Designing a small binder for a Bacteroidales J domain-containing protein

The target, a J domain-containing protein from Bacteroidales, has this sequence: MNLITRFFQRIRFRRTIKEDQSRNVVEGMVKARRLYKELSVAAHPDKHPDDSEWANDVMSRIVANRHNYSALVELSEEIARHSK

The starting design, a 94-residue minibinder, has this one: EEEERRREIRRELREDIRELREAIRELREAVRRRKERIRILKELFKEEDDEDMIEEIMRELRKLYRALRVLRQMIRLARMLLKAVEIAVRRLAR

Folding the sequences together gives this model.
């Protein structure tokens, strides 16, 4: 009965069935949206009344990069440095 | 002699049953992972207004629905084979 064995072998050889090809892409989208929301709260000009020019510039860059996780991470570090 | 050959065939078919059940479990888990990813993409789509990102989300959704179609067809085939092998084992039993 080689037909059944060949069915199992075909399943084992189909990496696309076991691999989630969209995992990295979707994970990146989720992380970027989450970080964008966090940064929008943290850098909001209402929370930085004495630094409104800085806050508006940073907010503008947050919006421009809202889908770019690595850029948002860099902005997160910049905000942390400024708020010391 | 013929009885021993029948026992050998039953043994082989029971192993095929075990492997089919394992394959079905693996396929169902793959389906579950794709469905969860679809749910996440639909949530992202609800709040998205950037046309380029909407296109990216739709592209990923199409990939996932194509994968689900294939996975579901393979599950259907595996279940049909499992039923056939189970019937064959019962017919060889005493």
């Amino acid at each position: 009965m080689n037909l059944i064995t060949r069915f199992f072998q075909r399943i084992r050889f189909r990496r696309t069935i076991k691999e989630d090809q969209s995992r990295n892409v979707v994970e990146g989208m989720v992380k970027a949206r989450r970080l964008y929301k966090e940064l929008s709260v943290a850098a909001h000009p209402d929370k930085h009344p004495d630094d409104s020019e800085w806050a508006n510039d940073v907010m503008s860059r947050i919006v421009a990069n809202r889908h770019n996780y690595s850029a948002l991470v860099e902005l997160s570090e910049e905000i942390a440095r400024h708020s010391k | 002699e013929e009885e021993e050959r029948r026992r050998e065939i039953r043994r082989e078919l029971r192993e095929d049953i075990r492997e089919l059940r394992e394959a079905i479990r693996e396929l169902r888990e793959a389906v579950r992972r794709r469905k969860e990813r679809i749910r996440i993409l639909k949530e992202l789509f609800k709040e998205e207004d950037d046309e380029d990102m909407i296109e990216e989300i739709m592209r990923e959704l199409r990939k996932l629905y194509r994968a689900l179609r294939v996975l579901r067809q393979m599950i259907r085939l595996a279940r049909m084979l499992l039923k056939a092998v189970e019937i064959a084992v019962r017919r060889l039993a005493r």

The binder's two helices lie along a mostly helical stretch of the target. At one end, the target offers nonpolar I4, F7, F8 and I11. Its middle is rich in charged residues, including R12, E19 and R23. Farther along comes a second nonpolar patch of V25, V26, M29 and V30, bordered by R33, K37 and the loop residues R66 and H67. Every structure and every verdict on binding here comes from computation, not measurement. Each change is made to the binder, starting from the best design so far.

The A23F variant is predicted to bind better than the starting design: agree or disagree? Disagree; it is about equal. In the first helix, alanine touches only the target's F8, while the larger phenylalanine also reaches I11 and I17. However, the binder's L77 and A78 lose contact with target F7, which may cancel the gain. The starting design stays.

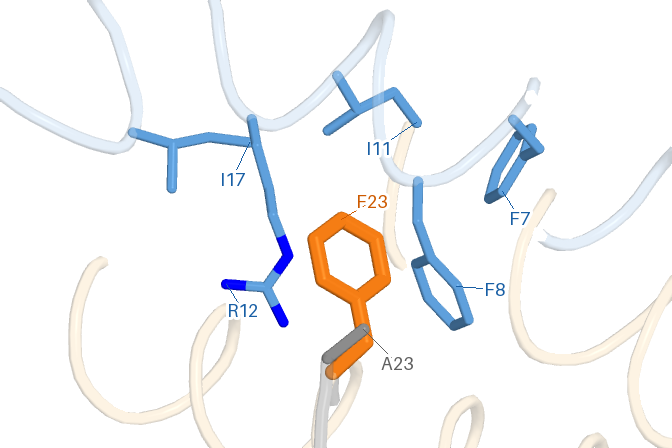
A23F beside target F7, F8, I11, R12 and I17, with the old side chain in gray, the new one in orange and target residues in blue. In every panel, a dashed line is a polar contact in that particular model; the text follows the consensus of the predictions, so the two can differ.

What is the predicted effect of making A23F, E56R and M74F together? It is favourable: binding improves. F23 rests against the target's F8, I11 and R12. In the second helix, R56 touches target M29 as the glutamate did, and F74 keeps methionine's contact with target I11 but gives up R14 and I17. Binder D16 gains a hydrogen bond to target N2, while a few packing contacts elsewhere disappear. Two rings around I11 may make a snugger nonpolar cluster, but no single change can take the credit. All three are carried forward.

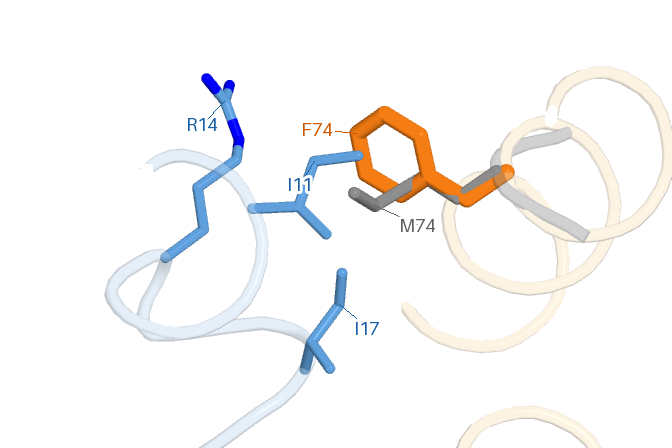
M74F with target I11, R14 and I17.

Does E19V bring stronger predicted binding than the best design so far? No, the two match. The binder's glutamate, in the first helix, hydrogen-bonds to target T5, and valine simply leans against that threonine. Trading a polar contact for a nonpolar one seems to be an even exchange here, and E19 stays.

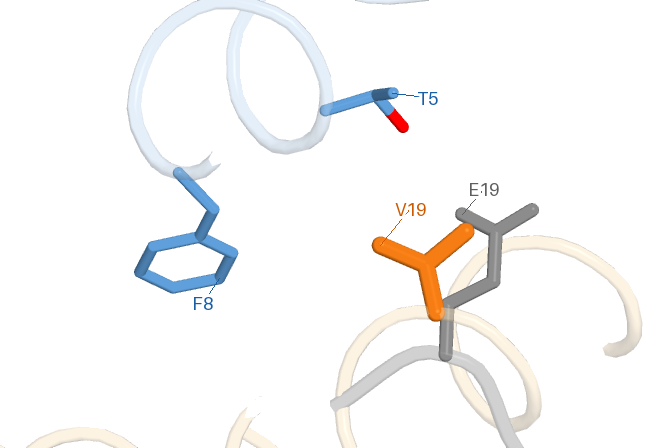
E19V with target T5 and F8.

Is the target expected to be held more firmly with L71N? No, just as firmly. This second-helix leucine has no steady contact with the target, and asparagine only grazes its R15. A position so lightly engaged probably has little to lose by turning polar. The change is not kept.

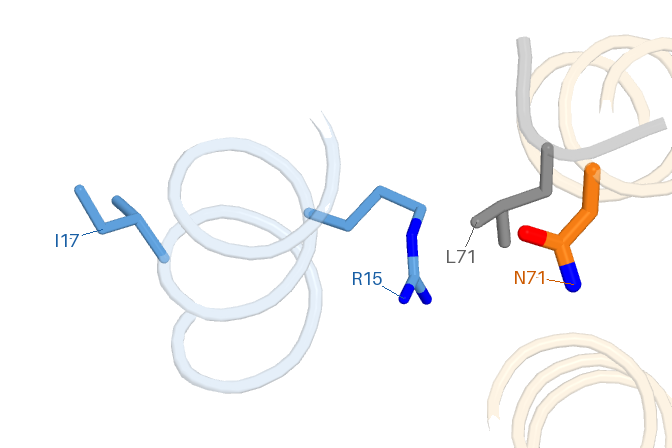
L71N with target R15 and I17.

The R37L variant is a better binder in the predictions: agree or disagree? Agree. The first-helix arginine lies against target R23, putting two positive charges close together. Leucine removes that pairing and packs against the target's S22, R23 and V26. Nearby, binder R34 gains a hydrogen bond to the backbone of target R15, and binder L44 regains target V30. Relief of repulsion and a better fit at the edge of the nonpolar patch are the likely reasons. L37 is carried forward.

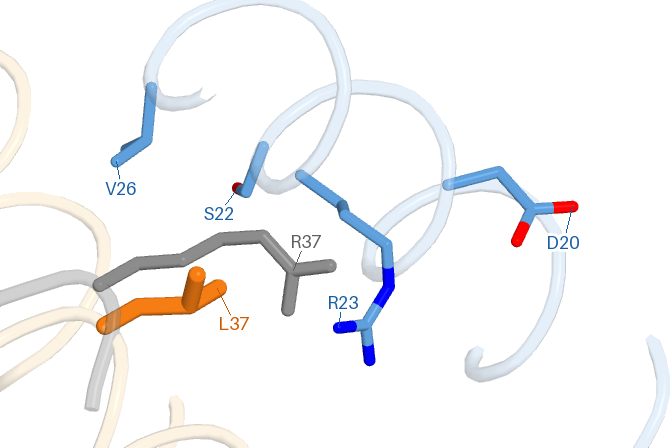
R37L with target D20, S22, R23 and V26.

How does L71Y affect modelled binding? Its effect is neutral. In the best design so far, the leucine now rests against target R15, and tyrosine does the same. The ring and hydroxyl find no additional partner, so the leucine stays.

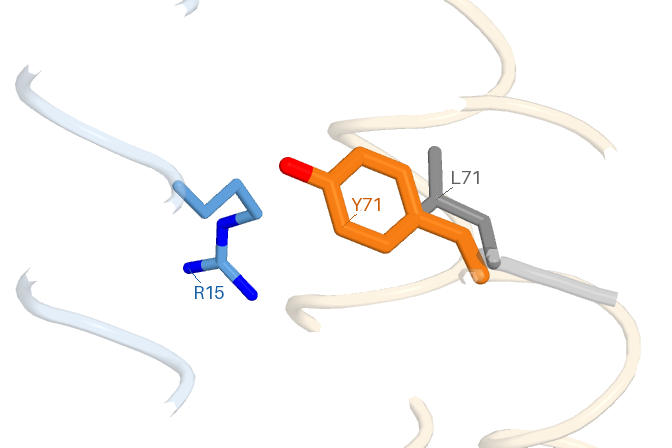
L71Y with target R15.

Does V70I strengthen predicted binding? No, binding stays about level. This second-helix valine only brushes target R15, and the slightly larger isoleucine makes no lasting contact at all. The position appears peripheral, and V70 is retained.

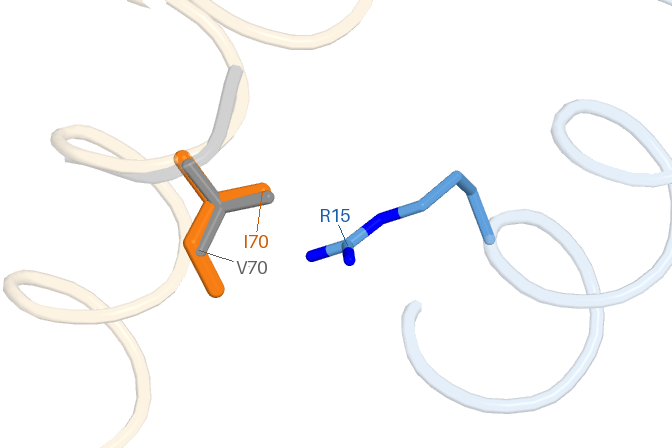
V70I with target R15.

Would F23V give a firmer computed hold on the target? No, about the same hold. Valine keeps the contact with target F8 but no longer reaches I11. The binder's L77 and A78 now meet F8 too, which may compensate for the missing ring. F23 remains.

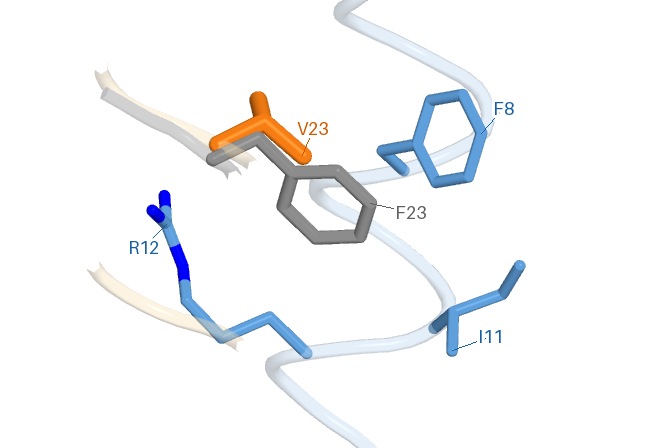
F23V with target F8, I11 and R12.

R34N improves predicted binding: agree or disagree? Disagree; it is about equal. This first-helix arginine forms a salt bridge with target E19 and a hydrogen bond to the backbone of target R15. The shorter asparagine keeps neither. The contacts do not explain why so little changes, though exposed polar interactions often add little because water competes for them. R34 stays.

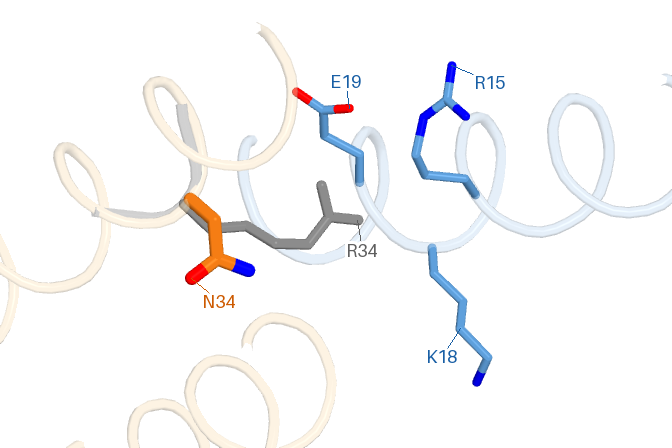
R34N with target R15, K18 and E19.

What does L44V do to predicted binding? It is unfavourable: binding suffers. Near the end of the first helix, leucine packs against the target's M29, V30 and R33 and makes a backbone hydrogen bond to that arginine. Valine loses M29 and the hydrogen bond, and scarcely reaches V30 and R33. It is just one carbon smaller, which suggests that this patch needs reach as well as nonpolar character. L44 is retained.

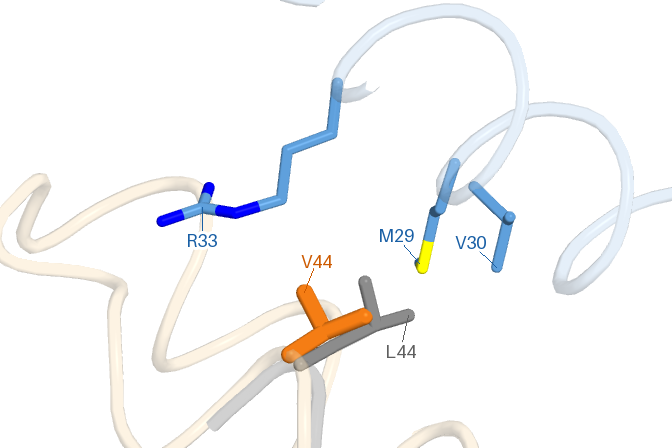
L44V with target M29, V30 and R33.

Is stronger binding predicted with M53Y? No, it matches the best design so far. Early in the second helix, methionine lies against the target's M29 and H67, and tyrosine covers the same pair. Either a flexible chain or a ring seems to serve, and M53 stays.

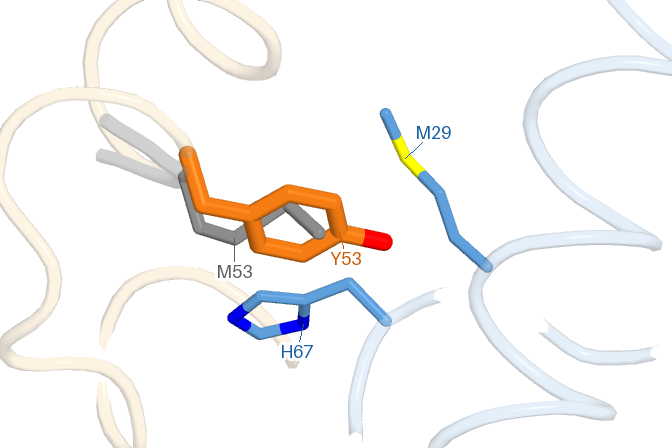
M53Y with target M29 and H67.

Do I57R, L64I and V70L together leave the target more firmly bound in the model? No, less firmly. All three lie in the second helix. R57 still touches target M29, but brings a charge where isoleucine offered a nonpolar surface. Positions 64 and 70 lose their faint contacts with target S22 and R15, respectively. Binder M53 also leaves M29, and binder R34 and L44 lose their backbone hydrogen bonds with the target. Disturbed packing around M29 is a plausible cause, although the changes are not tested separately. None is kept.

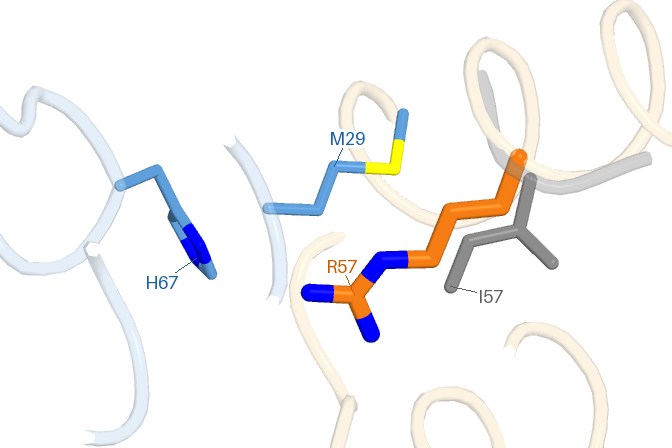
I57R with target M29 and H67.

The E26Y variant is expected to bind better than the best design so far: agree or disagree? Agree. The first-helix glutamate forms a salt bridge with target R12. Tyrosine gives that up but still packs against the arginine, and it hydrogen-bonds to both the R12 backbone and target T16. A ring with a polar tip apparently suits this spot better than a simple opposite charge. Y26 is carried forward.

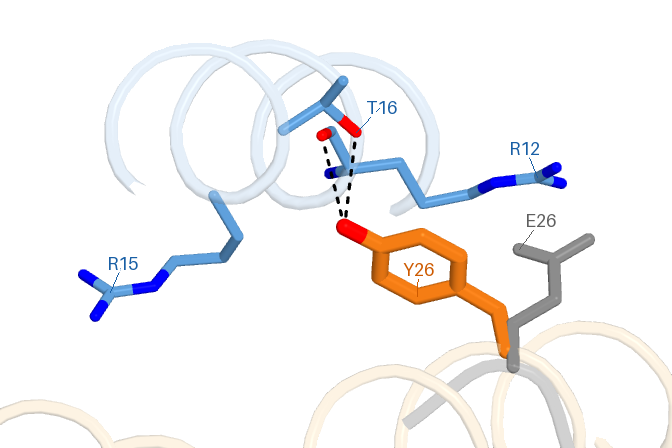
E26Y with target R12, R15 and T16.

How do R33E, A67F and L71Y together affect computed binding? Unfavourably: it weakens, and the binder shifts on the target. Reversing the charge at binder position 33, in the first helix, replaces a salt bridge to target E19 with one to target R23. Positions 67 and 71 previously just skimmed target R15. Now F67 meets target D20, while Y71 hydrogen-bonds to D20 and packs against target I17. Meanwhile, binder F23 loses target I11 and binder Y26 loses target R12. The new contacts seem not to repay those losses, though this variant cannot show which change is responsible. All three are dropped.

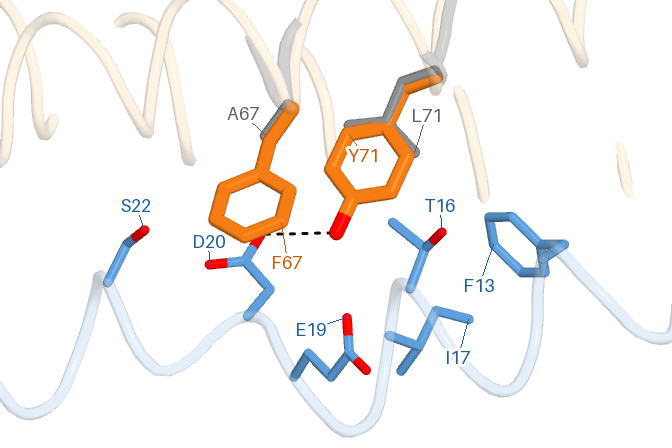
L71Y and A67F, with the old binder laid onto the new pose, beside target F13, T16, I17, E19, D20 and S22.

Does A67F alone bring stronger predicted binding? No, binding weakens. The second-helix alanine is barely in reach of target R15, whereas phenylalanine presses against target K18. A bulky ring may fit poorly along this charged stretch, though the contacts show no clear cause. This change may therefore have contributed to the previous result. A67 stays.

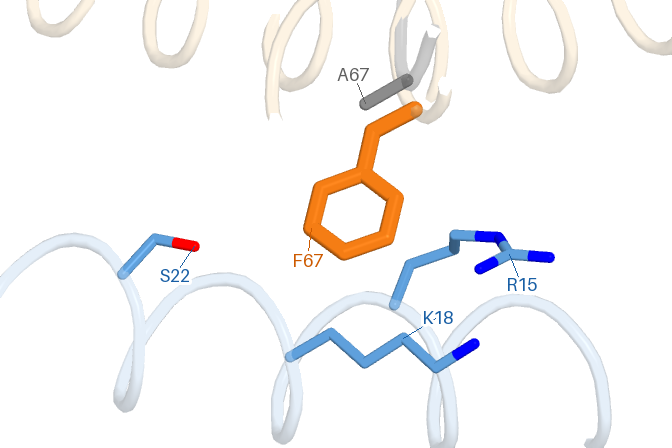
A67F with target R15, K18 and S22.

Is F23L predicted to hold the target more firmly? No, less firmly. Phenylalanine spans the target's F8 and I11, while leucine touches only F8. Valine also lost I11 without a penalty, so that loss is not a full explanation. The valine variant gained other contacts with F8 and did not yet contain Y26, and either difference could matter. F23 is retained.

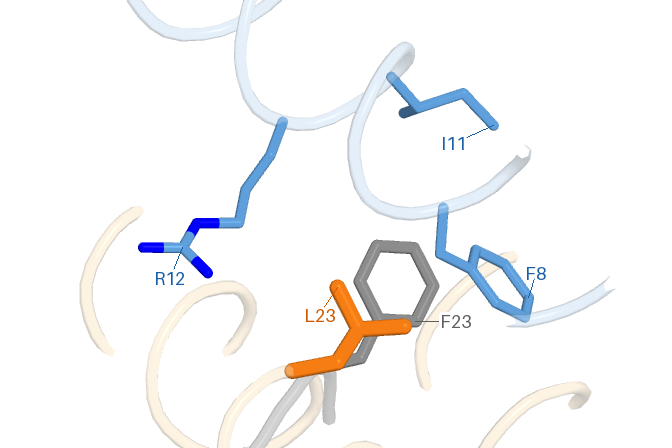
F23L with target F8, I11 and R12.

The best design overall carries A23F, E26Y, R37L, E56R and M74F. It is predicted to bind far better than the starting design, and its interface is modelled with confidence. Its sequence is: EEEERRREIRRELREDIRELREFIRYLREAVRRRKELIRILKELFKEEDDEDMIERIMRELRKLYRALRVLRQFIRLARMLLKAVEIAVRRLAR

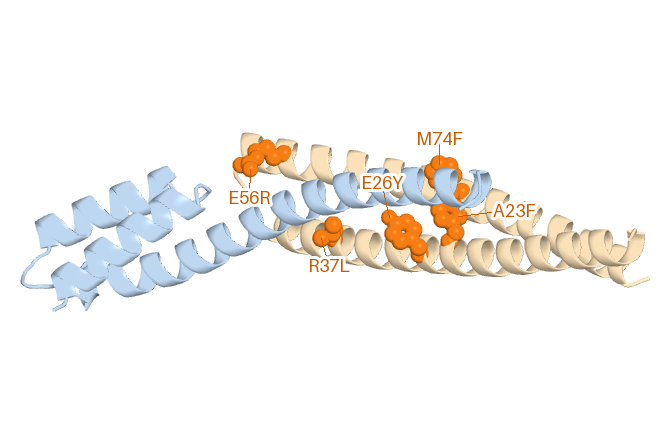
The whole final complex, with the target in pale blue, the binder in pale orange and the side chains that differ from the start as orange spheres.

The predictions favour a binder that covers both of the target's nonpolar patches. Around target V25, V26, M29 and V30, binder L37, I40, L41, L44, M53 and I57 supply the nonpolar surface. Position 44 benefits from leucine's reach, position 37 does better with leucine than with a positive charge beside target R23, and position 53 accepts methionine or tyrosine. Target F8 and I11 are covered by binder L20, F23 and F74. Phenylalanine beats leucine at 23, although valine matches it in an earlier design.

Between the patches, the predictions favour tyrosine at binder position 26, where it can both pack and hydrogen-bond around target R12 and T16. Binder R33 and R34 pair with target E19, though R34 is replaceable. At the far end, acidic E47, E48 and D50 on the binder meet the target's R33, K37 and H67, contacts that no variant tests directly. Binder positions 19, 70 and 71 tolerate the single changes tried but gain nothing from them. The models argue against shortening L44 or putting a bulky ring at 67 and, less certainly, against a charge at 57 or a charge reversal at 33.